Designing a minibinder for a bacterial YCII-related protein

The target is a bacterial YCII-related domain-containing protein, or possibly one domain of it.

Target sequence: MKYVLMFVDTEEYAKELEALSPAELEDVYQRVNQWFIDHAAKIRNSGSKLQGASSATTVRLDGPEPVTTDGPFMEGKEVISGFTEIEVENLDEALRMVKTWPACPVVEIRPVES

Its site spans helices, loops and parts of strands, with both hydrophobic and charged side chains. The binder is an 86-residue helical miniprotein.

Starting binder: SDALDPRARGFAWGFSMALDVAQRRLQRDAEDGDAREALRFLSGVVEAFARGDSRQARRYFRKLKRRLKRSKNPKLRRQYLRVRRL

Here is the predicted structure of the unmutated complex.
Amino acid sequence: MKYVLMFVDTEEYAKELEALSPAELEDVYQRVNQWFIDHAAKIRNSGSKLQGASSATTVRLDGPEPVTTDGPFMEGKEVISGFTEIEVENLDEALRMVKTWPACPVVEIRPVES
Amino acid sequence: SDALDPRARGFAWGFSMALDVAQRRLQRDAEDGDAREALRFLSGVVEAFARGDSRQARRYFRKLKRRLKRSKNPKLRRQYLRVRRL
Repeated sequence: MKYVLMFVDTEEYAKELEALSPAELEDVYQRVNQWFIDHAAKIRNSGSKLQGASSATTVRLDGPEPVTTDGPFMEGKEVISGFTEIEVENLDEALRMVKTWPACPVVEIRPVES
Repeated sequence: SDALDPRARGFAWGFSMALDVAQRRLQRDAEDGDAREALRFLSGVVEAFARGDSRQARRYFRKLKRRLKRSKNPKLRRQYLRVRRL
């Protein structure tokens, strides 16, 4: 079964990362690297870490003309910071994989239509 | 394919997280001339990295590190210690 993992950052988490010592911050980055290595056989697309939400451009197409605005489509405390596609047997396997994610505080697991 | 190299994937993700942290810190001191120049070099790293130009990304990254290391502002020198570990 295929799922998209949507990684979600918060302002609180961004502040936590800024407050870490150099060694602590490096440990987080090394654990993230190791997580991708540990689960490589289950990761199916290139997926990417995204730039910060302030770099986003949103286009709304639900009116008579397209409207372009700076910023993310959702304005709130939680912002999408990355994504990847995984292939696993079921949701329980996806949950076991995600529960070991060492970084951002929220991960949404969404089934892919197919 | 190169898209599935697990070490490249994890490194790229961790590196982007570190750049986000560095960007947030530099933006808080954006009135400082060294911080503004470091932000320009950081933008160069991000743009080169996004287009797969690793050679240019490394060049901008060296400039970023050098500017932070040599700054008279101790906040920027502390940021060098975090960035150099990448």

All structures and binding effects here are computed, not measured, and may be mistaken. Each trial alters the parent sequence, meaning the best binder so far. Residues are the binder's unless assigned to the target.

1. What does p.Arg9Pro + p.Trp13Phe + p.Arg82Lys do? Prediction: binding is greatly reduced. No reliable complex emerges. In the parent sequence, Trp13 nestles among the target's Phe7, Val32, Phe36 and Trp101, while Arg9 and Arg82 hydrogen-bond to target backbone. A smaller ring could underfill that pocket and proline could strain helix 1, but the effects cannot be separated.

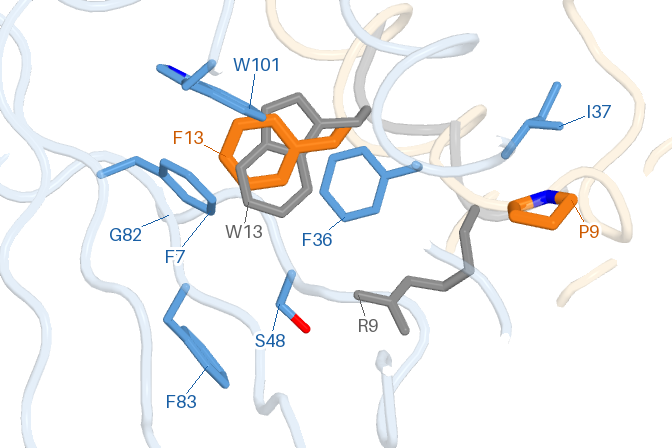
Substitutions p.Trp13Phe and p.Arg9Pro near the target's Phe7, Phe36 and Trp101, with old side chains gray, new ones orange and target residues blue. Throughout, dashed lines are the polar contacts of just the one model drawn; the text goes by what most predictions agree on, which may be fewer bonds.

2. How does p.Ala3Phe + p.Phe11Ala + p.Val45Thr fare? Prediction: binding is improved. Position 3, in a loop, only grazes the target before and after, and position 45, in helix 2, makes no lasting contact. Position 11 keeps its backbone hydrogen bond to the target's Asn33, which needs no aromatic ring. The contacts do not explain the gain. All three substitutions enter the parent sequence.

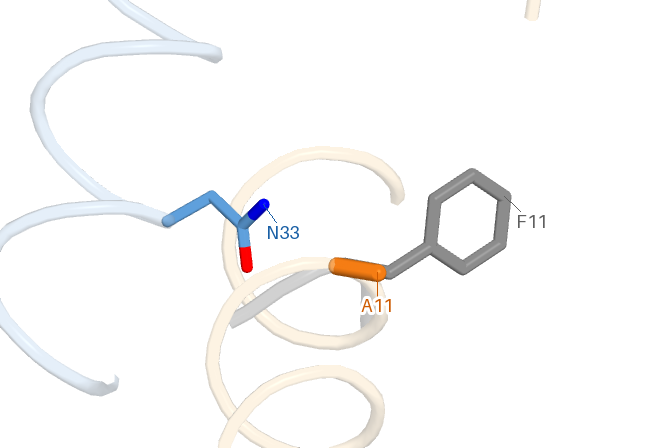
Substitution p.Phe11Ala beside the target's Asn33.

3. What follows from p.Arg25Ala? Prediction: the modelled interaction gets weaker. Arg25, in helix 1, donates a hydrogen bond to the backbone of the target's Glu18, which alanine's methyl group cannot do. Arg82 picks up a bond to that backbone, apparently without making up the loss. The parent sequence stands.

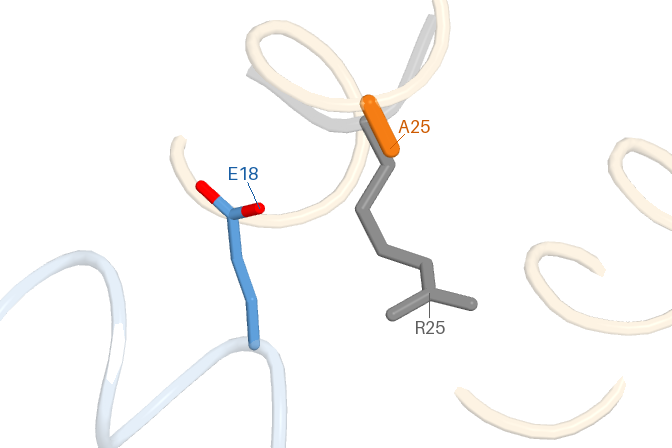
Substitution p.Arg25Ala beside the target's Glu18.

4. What is the effect of p.Arg9Phe + p.Gly14Met + p.Arg25Tyr? Prediction: the combination is harmful. Phe9 keeps contact with the target's Phe36, and Met14 rests against the target's Tyr29, which glycine hardly reaches. Tyr25, however, loses the bond to the target's Glu18 backbone. That echoes trial 3 and may contribute, though the other substitutions could also cost something. None is kept.

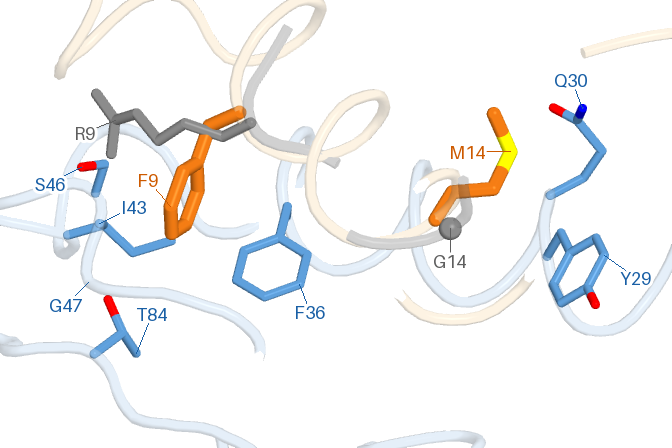
Substitutions p.Arg9Phe and p.Gly14Met near the target's Phe36 and Tyr29.

5. How does binding respond to p.Asp20Glu + p.Arg24Lys? Prediction: it is sharply reduced. Both helix 1 positions keep their charge. Glu20 still pairs with the target's Lys49, but also approaches the target's negatively charged Asp9. Lys24 loses arginine's salt bridges to the target's Glu11 and Glu18. Side-chain length and shape seem to matter along with charge, although neither substitution is tested alone. The pair is dropped.

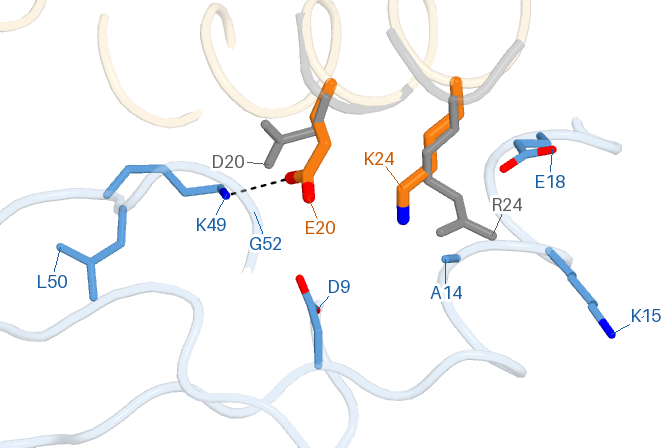
Substitutions p.Arg24Lys and p.Asp20Glu near the target's Asp9, Glu18 and Lys49.

6. What happens with p.Asp20Pro + p.Arg82Lys? Prediction: the modelled interaction gets much weaker. The binder has no dependable placement, so new contacts cannot be read. Proline removes the charge that pairs with the target's Lys49 and may kink helix 1. It is a plausible cause, but lysine also replaces Arg82, a helix 4 residue bonded to the target's Leu20 backbone. Neither is retained.

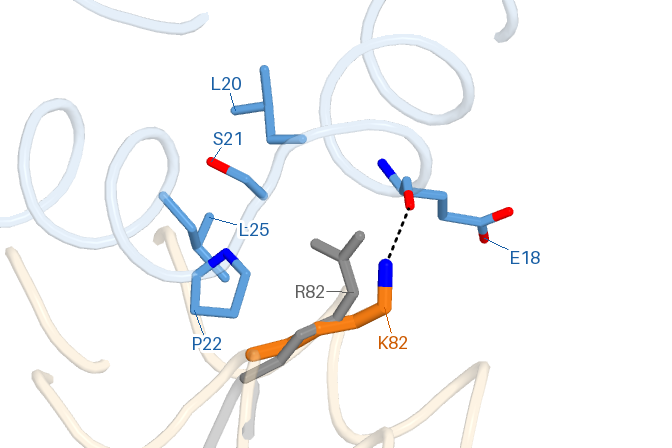
Substitution p.Arg82Lys near the target's Leu20, Pro22 and Leu25.

7. What does p.Arg9Pro do alone? Prediction: binding is reduced. Arg9 lies against the target's Phe36, whereas proline contacts the target's Ser46, and nearby Pro6 loses touch with the target's Ala40. Proline probably lacks the reach to cover the aromatic ring. The drop is smaller than in trial 1, hinting that the other substitutions add to the damage there, though the parent sequences differ. Arg9 stays.

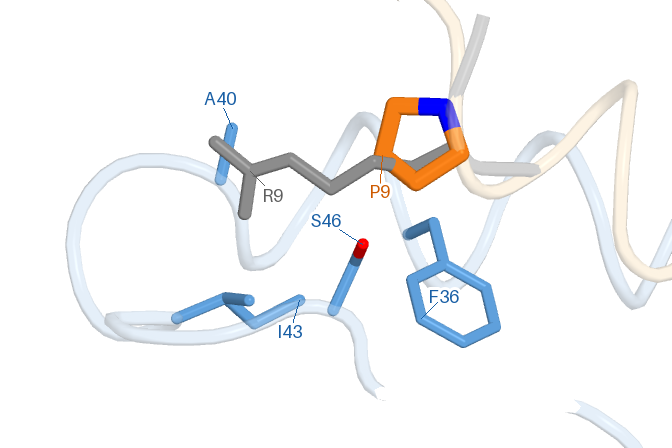
Substitution p.Arg9Pro near the target's Phe36, Ala40 and Ser46.

8. How does p.Val21Phe + p.Arg24Asp + p.Arg82Tyr perform? Prediction: the set is very harmful. Phe21 meets the same target residues as valine, and Tyr82 keeps the hydrogen bond to the target's Leu20 backbone while touching more surface. Asp24 makes no stable contact, giving up the salt bridges to the target's Glu11 and Glu18. Reversing the charge beside this acidic patch is the likeliest cause. The set is discarded.

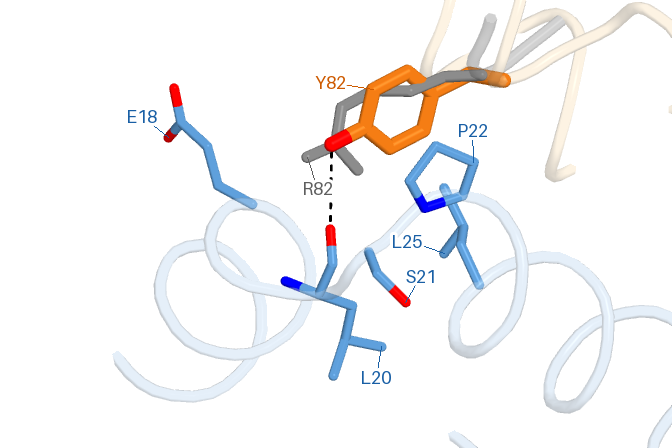
Substitution p.Arg82Tyr near the target's Leu20, Ser21, Pro22 and Leu25.

9. What comes of p.Arg9Trp + p.Gly10Ile? Prediction: binding is greatly reduced. No trustworthy bound arrangement is found. Gly10 sits at the fringe of contact with the target's Asn33 and Phe36, and Arg9 leans on that same phenylalanine. Two bulky replacements may keep helix 1 from settling against the target. The parent sequence is retained.

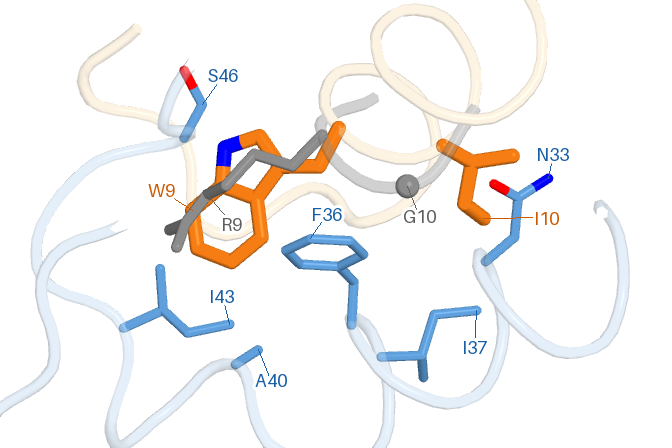
Substitutions p.Arg9Trp and p.Gly10Ile near the target's Asn33, Phe36 and Ile37.

10. What results from p.Arg25Asn + p.Leu81Lys? Prediction: the modelled interaction gets weaker. Asparagine can donate hydrogen bonds, but seems too short to reach the target's Glu18 backbone as arginine does. In helix 4, Lys81 only brushes the target's Pro22, where leucine makes fuller contact. Either loss could matter, and Arg82's new backbone bonds do not appear to compensate. Both substitutions are set aside.

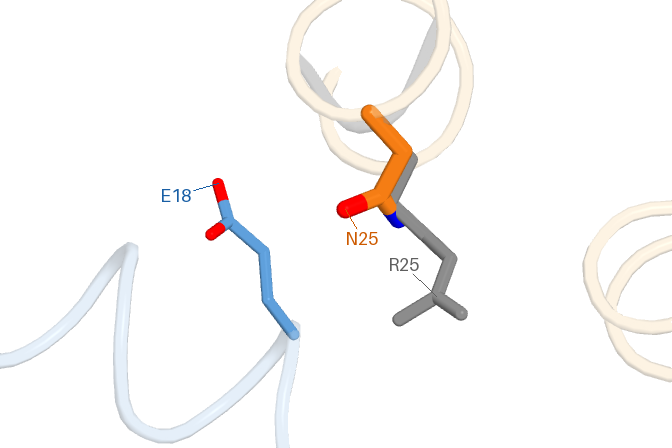
Substitution p.Arg25Asn beside the target's Glu18.

11. How does p.Val46Arg affect binding? Prediction: it is improved. Both valine and arginine at this helix 2 position lie against the target's Gln51, and Arg25 gains contact with the target's Glu18. A long polar side chain may suit the glutamine better, but no new hydrogen bond appears, so the explanation is uncertain. Arg46 joins the parent sequence.

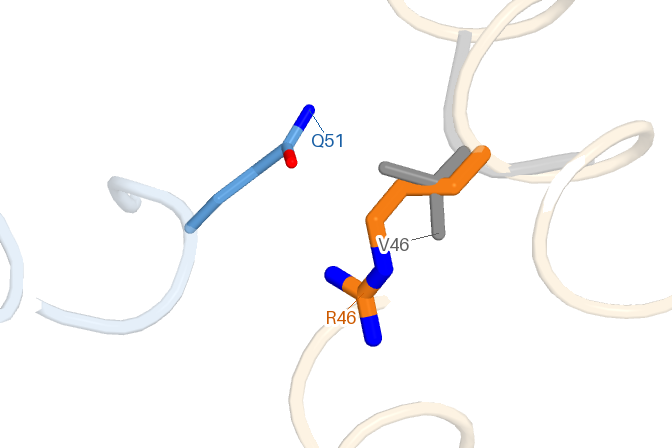
Substitution p.Val46Arg beside the target's Gln51.

12. What difference does p.Gly14Ala make? Prediction: it is helpful. The added methyl group turns a marginal approach to the target's Tyr29 into real contact. Met17 also gains contact with the target's Val32 and Ala103, while Pro6, Arg7 and Val21 lose some of theirs. Alanine probably fills a small gap and may also steady helix 1. It is carried forward.

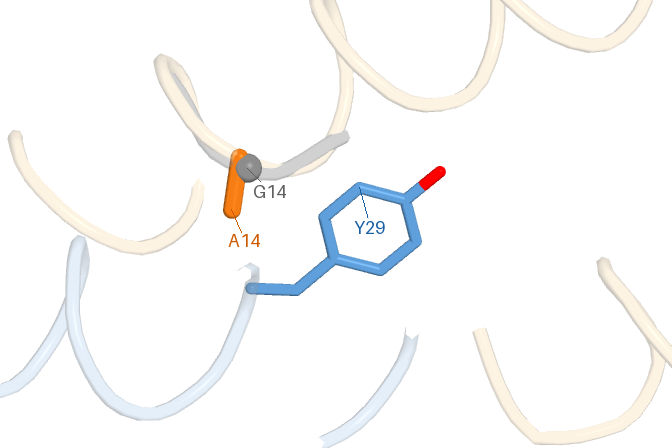
Substitution p.Gly14Ala beside the target's Tyr29.

13. What happens with p.Leu81Ala? Prediction: binding is essentially unchanged. Alanine still touches the target's Pro22, so leucine's extra bulk seems dispensable. This points toward position 25 as the source of the loss in trial 10, although lysine at 81 is not tested alone. With no clear gain, Leu81 stays.

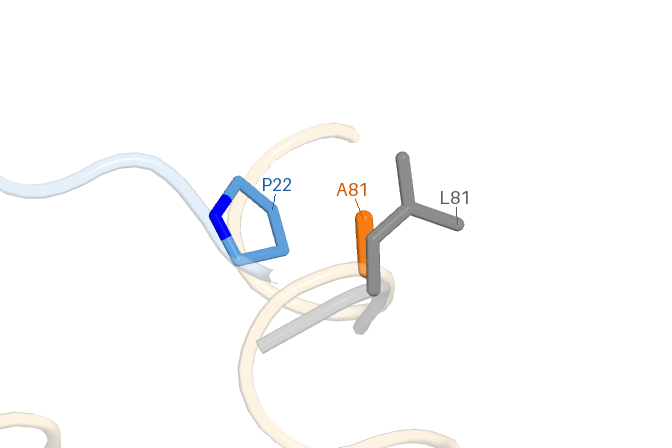
Substitution p.Leu81Ala beside the target's Pro22.

14. How does p.Val21Leu + p.Arg82Asn fare? Prediction: the modelled interaction gets stronger. Leu21 keeps valine's contacts with the target's Leu17 and Glu18 and regains the target's Leu25. Asn82 also touches that leucine, but gives up arginine's backbone hydrogen bonds. Elsewhere, Arg9 gains a bond to the target's Asn45. A fuller hydrophobic fit at 21 may outweigh the lost bonds, though neither substitution is isolated. Both are adopted.

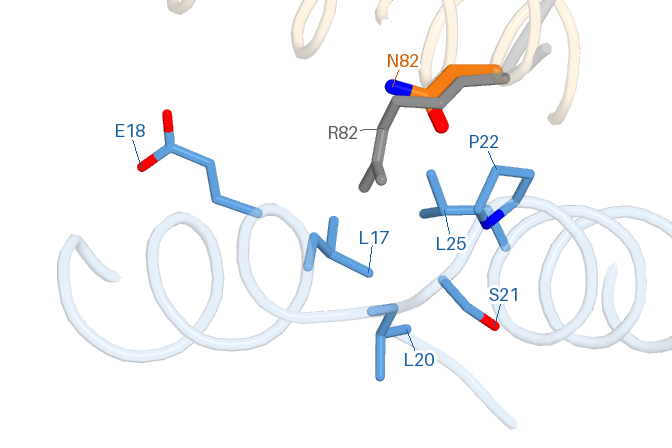
Substitution p.Arg82Asn near the target's Leu17, Glu18, Leu20 and Leu25.

15. What follows from p.Arg9Thr + p.Ala14Tyr + p.Leu81Phe? Prediction: binding is strongly reduced. Thr9 still touches the target's Phe36 but loses the hydrogen bonds to the target's Asn45 and Gly47. Tyr14 spreads across the target's Tyr29 and Asn33, while Phe81 keeps leucine's contact. Ser16 loses its bond to the target's Lys49, perhaps because the large tyrosine displaces helix 1. No single cause is established, and the parent sequence stands.

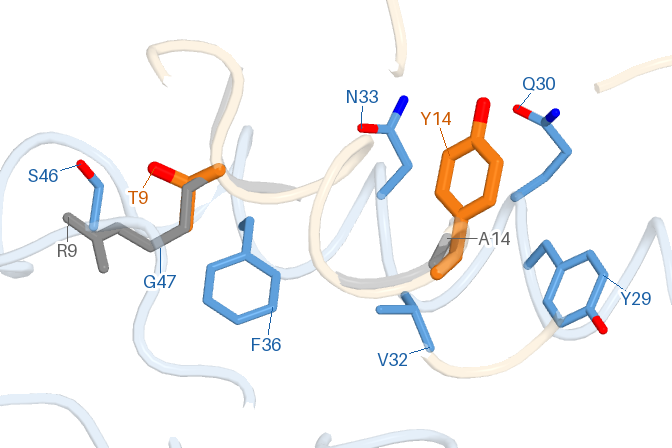
Substitutions p.Arg9Thr and p.Ala14Tyr near the target's Tyr29, Asn33, Phe36 and Gly47.

16. What is the effect of p.Asn82Lys? Prediction: it is harmless, with no clear benefit. Lysine adds contact with the target's Pro22 and a hydrogen bond to the target's Glu18 backbone, but Arg25 loses its own bond there. The two may simply trade roles. This tolerance suggests that Lys82 is not the main problem in trials 1 and 6. Asn82 remains.

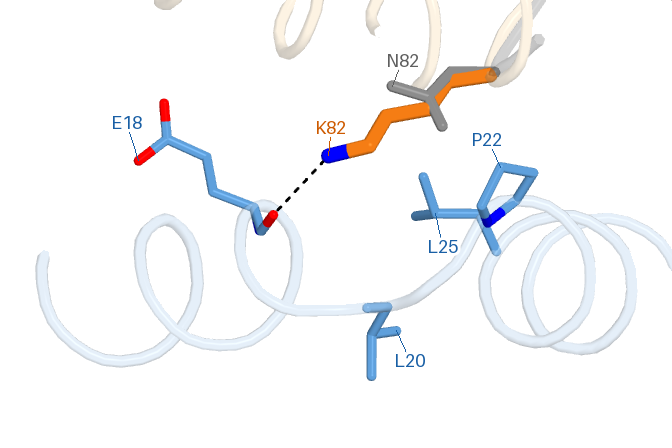
Substitution p.Asn82Lys near the target's Glu18, Pro22 and Leu25.

17. How does binding respond to p.Ala18Gln? Prediction: it is reduced. Both residues lie against the target's Tyr29, but with glutamine, Arg9 and Ser16 lose hydrogen bonds and Asn82 loses contact with the target's Leu25. A larger polar side chain in this close fit may shift helix 1 and disturb distant contacts. Ala18 is kept.

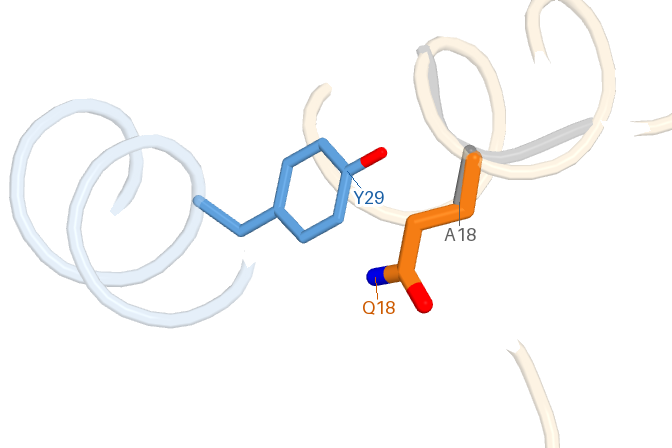
Substitution p.Ala18Gln beside the target's Tyr29.

18. What does p.Arg28Lys do? Prediction: the modelled interaction is about the same. Lysine preserves the salt bridge from helix 1 to the target's Glu18. Either positive side chain seems adequate here, whereas lysine at 24 fails to keep arginine's bridges. Arg28 stays.

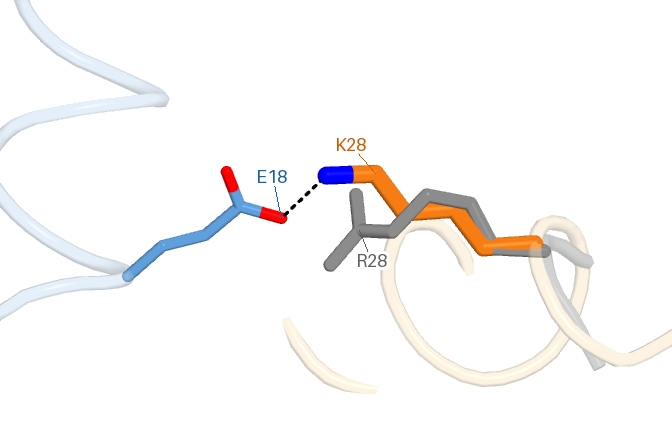
Substitution p.Arg28Lys beside the target's Glu18.

The best design comes from trial 14 and carries p.Ala3Phe + p.Phe11Ala + p.Gly14Ala + p.Val21Leu + p.Val45Thr + p.Val46Arg + p.Arg82Asn. Its predicted binding is much better than the starting binder's, and its interface is modelled with confidence.

Final binder: SDFLDPRARGAAWAFSMALDLAQRRLQRDAEDGDAREALRFLSGTREAFARGDSRQARRYFRKLKRRLKRSKNPKLRRQYLNVRRL

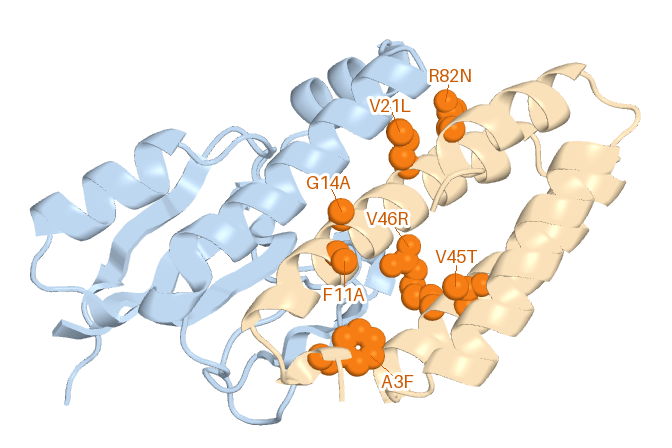
The whole final complex, with the target pale blue, the binder pale orange and side chains that differ from the start as orange spheres.

For this target, the predictions favor an interface carried by helix 1. Trp13 occupies the target's aromatic pocket, supported by Met17, though neither is tested alone. Small alanines at 14 and 18 suit the target's Tyr29, and Leu21 fits against the target's Leu17 and Leu25.

Around this core, the predictions favor long arginines: Arg9 by the target's Phe36 and adjoining loop, Arg24 bridging the target's Glu11 and Glu18, and Arg25 reaching the target's Glu18 backbone. Asp20 pairs with the target's Lys49, and position 28 accepts arginine or lysine. Outside helix 1, arginine is preferred to valine at 46, while 81 tolerates leucine or alanine and 82 asparagine or lysine.

The predictions argue against proline at 9, shortening Arg25 and glutamine at 18. On evidence from combined substitutions only, they also discourage bulky residues at 10 and 14 and replacing Asp20 or Arg24, even with a residue of the same charge.